Mutations in a minibinder against RNA pyrophosphohydrolase

The target is an RNA pyrophosphohydrolase from Pseudomonadota.

Target sequence: MTDAADLPYRRNVGAMLFNAQGRILIGRRTDQPGAGGPLDGGVWQCPQGGIDADEDPEEAVLRELREEIGTDRAVIMGARPDWLTYDLPAALIGRALGGRYRGQTQKWFALRFTGQDSDIRLDDQQPPEFDAWQWIDLPSLPERNVGFKRDIYRTLVRDFARFSQPA

Starting binder sequence: MILLARRDYENGSTTELYRDDGKYIVRIDGDDYPFSAESDDDLHVEDVLDGDITAEQIKGVARDLLAQAAREAQ

All structures and binding outcomes described here are computed predictions, not measurements.

The starting binder is the first template, the best design so far, on which each variant is built and against which it is judged. The first mutation is T15→A, in the binder's second strand, where threonine grazes the target's A91. Predicted affinity is lower, and the variant has no reliable docked position. The loss of threonine's preference for strands may matter as much as that faint contact.

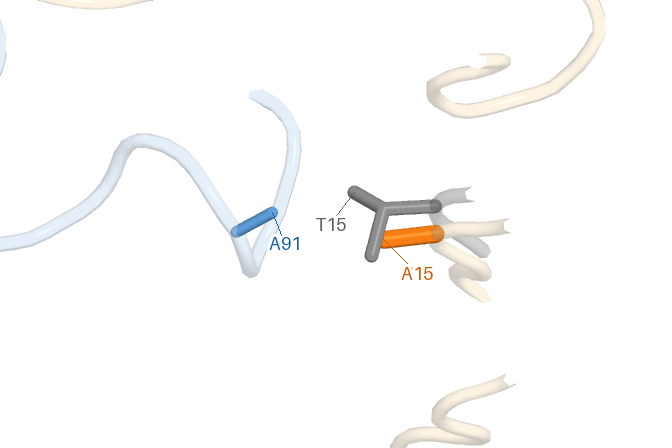
T15→A beside the target's A91, with the old side chain in gray, the new one in orange and target residues in blue. Here and below, any dashes link polar atoms that lie close in one sampled model; the text counts only contacts that most of the models share.

The variant D31→P + D50→N + V61→T alters a strand, a loop and the helix. The binder's D31 lies against target G147 and hydrogen-bonds to the F148 backbone, D50 meets F148 and forms a salt bridge with K149, and V61 rests on A91 and R95. Predicted affinity falls sharply, leaving the placement uncertain. Lost negative charge, proline in a strand and a more polar helix face could each contribute.

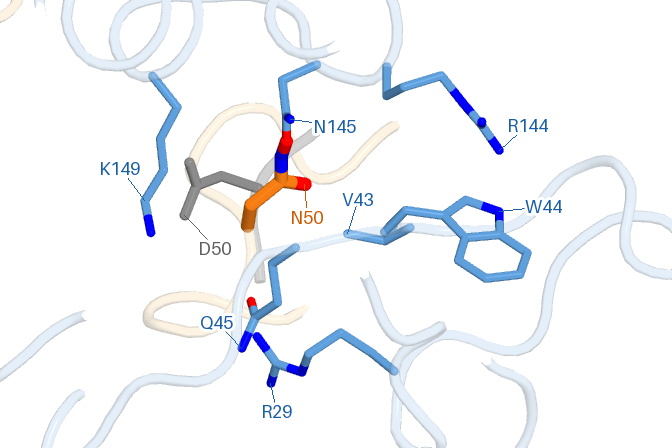
D50→N, with target residues including R29, Q45, N145 and K149.

In E10→R + D47→E + D52→Y, all the mutations fall in binder loops. E10 and D47 only brush the target's M1 and P33, respectively, whereas D52 hydrogen-bonds to Y86 and Q104 and pairs with K149. Predicted affinity is lower, with no dependable model of the complex. Suspicion falls on the loss of D52, since tyrosine cannot supply its charge, but that mutation is not tested alone.

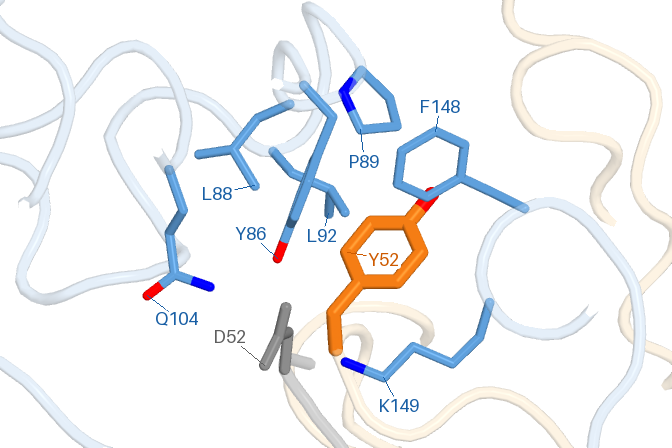
D52→Y, with target residues including Y86, Q104, F148 and K149.

D31→E + D47→F + D52→E lengthens the binder's acids that meet target G147 and F148 (D31) and Y86, Q104 and K149 (D52), and puts an aromatic ring at the light contact with P33. The result is lower predicted affinity and an unsettled binding mode. Charge is conserved, so the acids may need aspartate's shorter reach, although the phenylalanine could also be responsible.

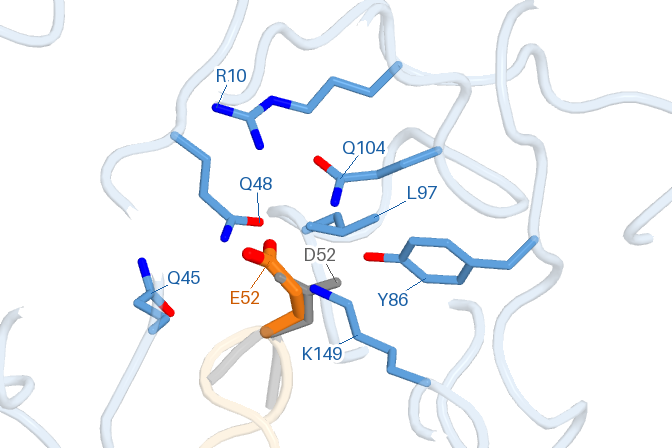
D52→E, with target residues including Y86, L97, Q104 and K149.

A55→P replaces an alanine at the start of the binder's helix that rests against the target's P33. Predicted affinity drops, and the binder cannot be placed with confidence. Proline restricts the backbone and may suit the neighbouring residues poorly, but no contacts are available to show this.

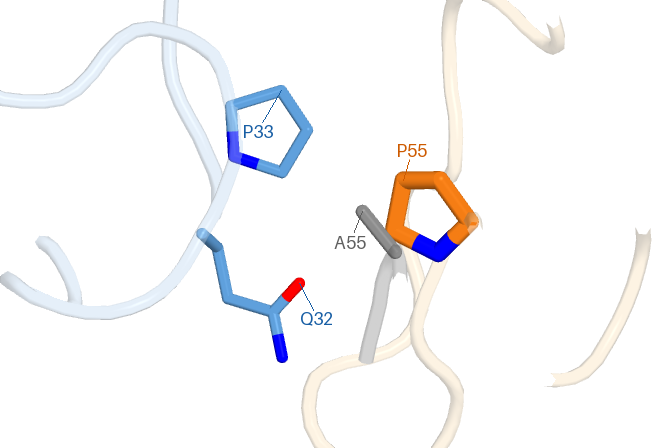
A55→P near the target's Q32 and P33.

Next comes I28→Y + L49→I + Q57→D. The binder's strand residue I28 touches target P89, its loop residue L49 touches G147, and its helix residue Q57 lies along R95 and A96. Predicted affinity is lower for the combination, whose docking is uncertain. A bulkier ring, altered branching and a new charge arrive together, so their effects cannot be separated.

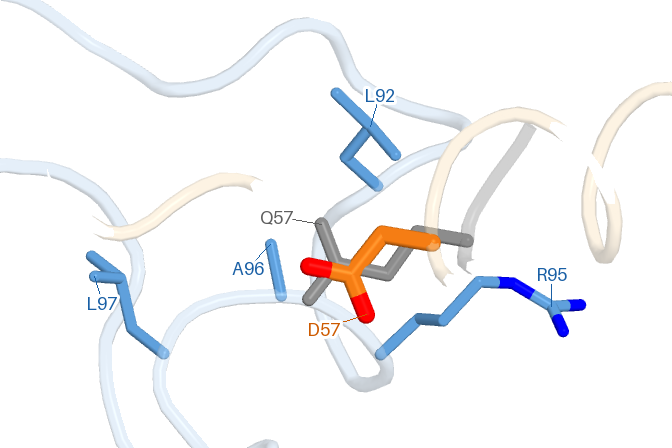
Q57→D, with the target's L92, R95, A96 and L97.

E10→Y + I53→Y + G60→S enlarges the side chain at each site. The binder's E10 and G60 skim the target's M1 and R95, respectively, while its loop residue I53 nestles against L92 and F148 and makes a backbone hydrogen bond to Q32. Predicted affinity is much lower, and no convincing complex emerges. Tyrosine may overfill the hydrophobic site of I53, though the other mutations could share the cost.

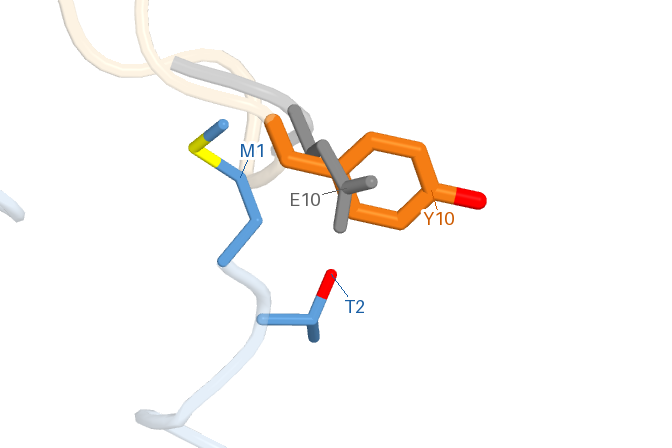
E10→Y near the target's M1 and T2, with the variant laid onto the template's pose.

The variant E10→Q + G51→D + I53→A again changes the binder's contacts with target M1 (E10) and with Q32, L92 and F148 (I53). It also replaces G51, whose backbone hydrogen-bonds to target R29 and Q32. A large fall in predicted affinity follows, with no trustworthy pose. Alanine would leave the hydrophobic site underfilled, and the loop may need glycine's flexibility, but neither explanation is isolated.

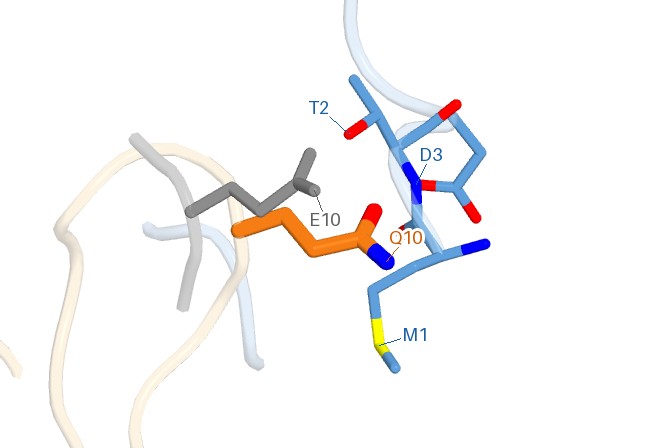
E10→Q near the target's M1, T2 and D3, with the variant laid onto the template's pose.

D47→Q removes a charge from the binder loop at its glancing contact with the target's P33. Predicted affinity is higher, and this variant becomes the template. Glutamine touches P33 just as lightly, so the contacts do not explain the gain. A neutral residue may simply sit more comfortably in this acid-rich loop.

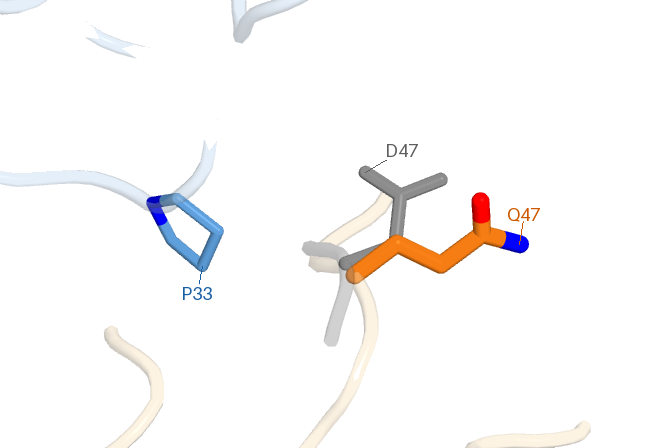
D47→Q beside the target's P33.

A55→P is now made on the template carrying Q47, where the alanine still meets the target's P33. Predicted affinity is far lower. The proline keeps the contact with P33, so the penalty may lie in how the helix joins the preceding loop, something the contacts do not reveal.

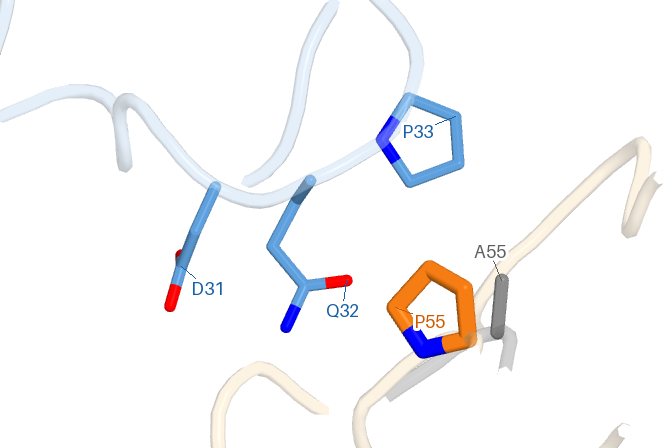
A55→P, with the target's D31, Q32 and P33.

Q57→K places a positive charge on the binder's helix, where glutamine lies against the target's R95 and A96. Predicted affinity declines steeply, and the binder's position becomes uncertain. Repulsion between lysine and R95 is a plausible cause.

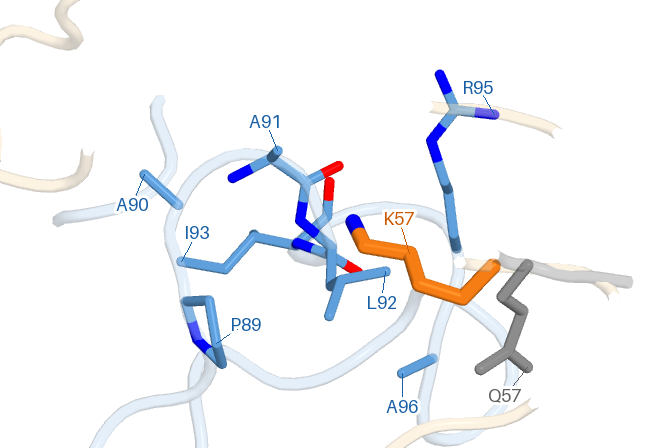
Q57→K near target residues including L92, R95 and A96, with the variant laid onto the template's pose.

D50→N, made alone, swaps an acid for an amide of similar shape. In this template the binder's D50 touches target F148 and K149, though without a salt bridge. Predicted affinity is much lower, and no reliable pose is found. Negative charge near K149 probably matters even without close pairing, and its loss could account for the earlier result with N50 as well.

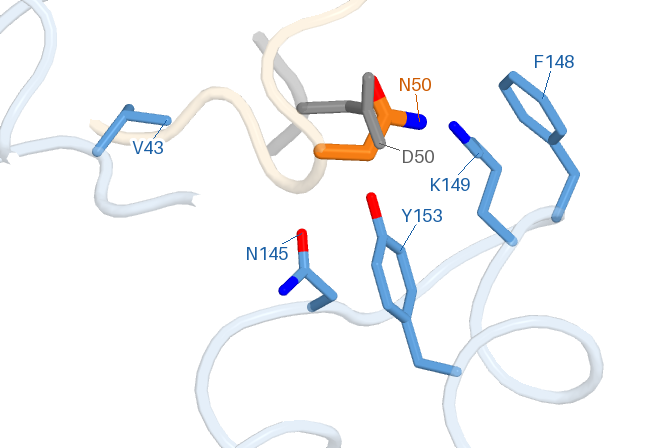
D50→N, with target residues including F148, K149 and Y153.

Q57→D is also made alone, at the binder's contact with target R95 and A96. Predicted affinity is far higher, and the template now carries Q47 and D57. Aspartate touches A96, the binder's G60 gains a backbone hydrogen bond to R95, and its D29 loses contact with P89. Given the opposite result with lysine, a short acid probably suits the positive surroundings of R95, although it forms no salt bridge. The earlier decline with D57 may therefore reflect Y28, I49 or the absence of Q47.

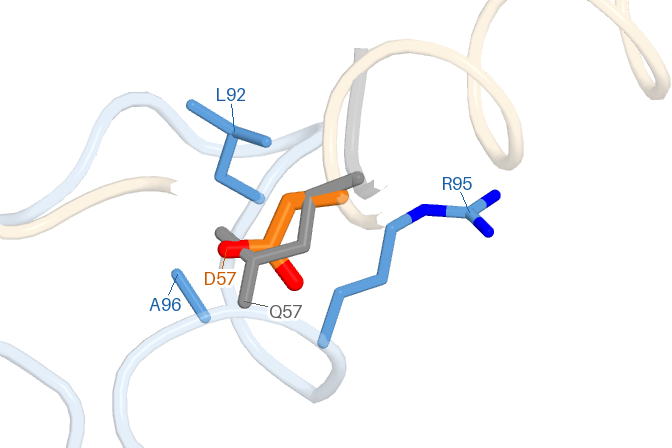
Q57→D, with the target's L92, R95 and A96.

L49→F enlarges a binder loop residue that now touches the target's V146 and G147. Predicted affinity is essentially unchanged, and the template keeps leucine. The ring meets the same residues. The binder's D52 gains packing with target Y86, L97 and F148, but its S13 loses a hydrogen bond to the A90 backbone, V48 leaves P33 and D50 leaves G147. These shifts may offset one another.

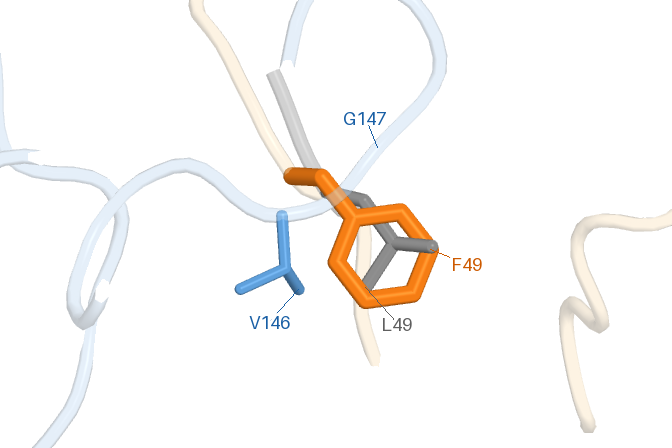
L49→F against the target's V146 and G147.

In F35→L + T54→A + A55→P, the binder's strand residue F35 has no lasting target contact, its loop residue T54 grazes target Q32, and A55 rests on P33. Predicted affinity rises, and all three mutations enter the template. The new residues keep much the same contacts. Elsewhere, the binder's T15 settles against A91, D50 regains its salt bridge with K149, and D52 reaches L97. Its S13 loses the hydrogen bond to A90, L49 leaves V146 and D50 leaves G147. Since proline alone lowered predicted affinity in both earlier settings, it may be accommodated here by A54, L35 or the inherited D57. No single mutation can be credited.

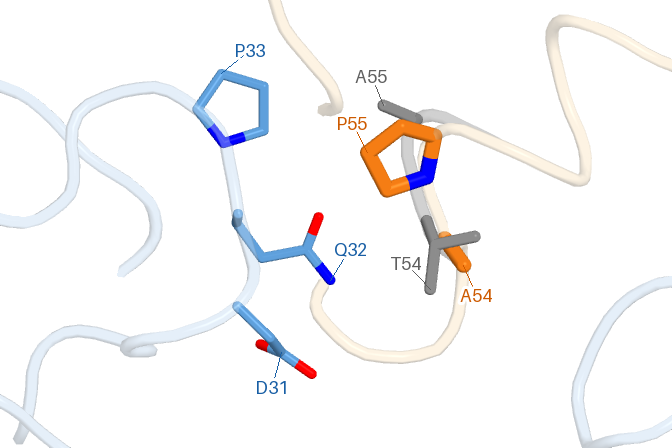
T54→A + A55→P, with the target's D31, Q32 and P33.

The best design overall carries F35→L + D47→Q + T54→A + A55→P + Q57→D. Its interface is modelled with confidence, and its predicted affinity is far higher than that of the starting binder.

Final binder sequence: MILLARRDYENGSTTELYRDDGKYIVRIDGDDYPLSAESDDDLHVEQVLDGDIAPEDIKGVARDLLAQAAREAQ

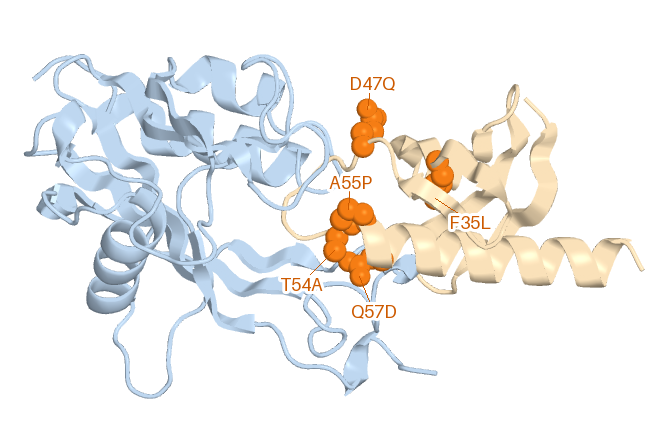
The final complex, with the target in pale blue, the binder in pale orange and the mutated side chains as orange spheres.

For this target, the predictions favor a binder that offers short acids to basic residues and modest hydrophobic groups to the surfaces between them. The binder loop from 50 to 53 is central. D50 and D52 pair with target K149, D52 also hydrogen-bonds to Y86 and Q104, the G51 backbone bonds to R29, and I53 fits against L92 and F148 while its backbone bonds to Q32. On the binder's helix, D57, V61 and D64 gather around target R95, with D64 making the salt bridge. From the binder's strands, Y9, T15 and I28 cover the target's stretch from P89 to L92, and D31 pairs with R150.

Single mutations give the clearest guidance, favoring aspartate at binder positions 50 and 57, glutamine at 47 and threonine at 15, with either leucine or phenylalanine at 49. They argue against lysine beside target R95, against neutralizing D50, and against introducing P55 by itself. Keeping the binder's D31, G51, D52 and I53 also looks prudent, though that evidence comes only from combined mutations.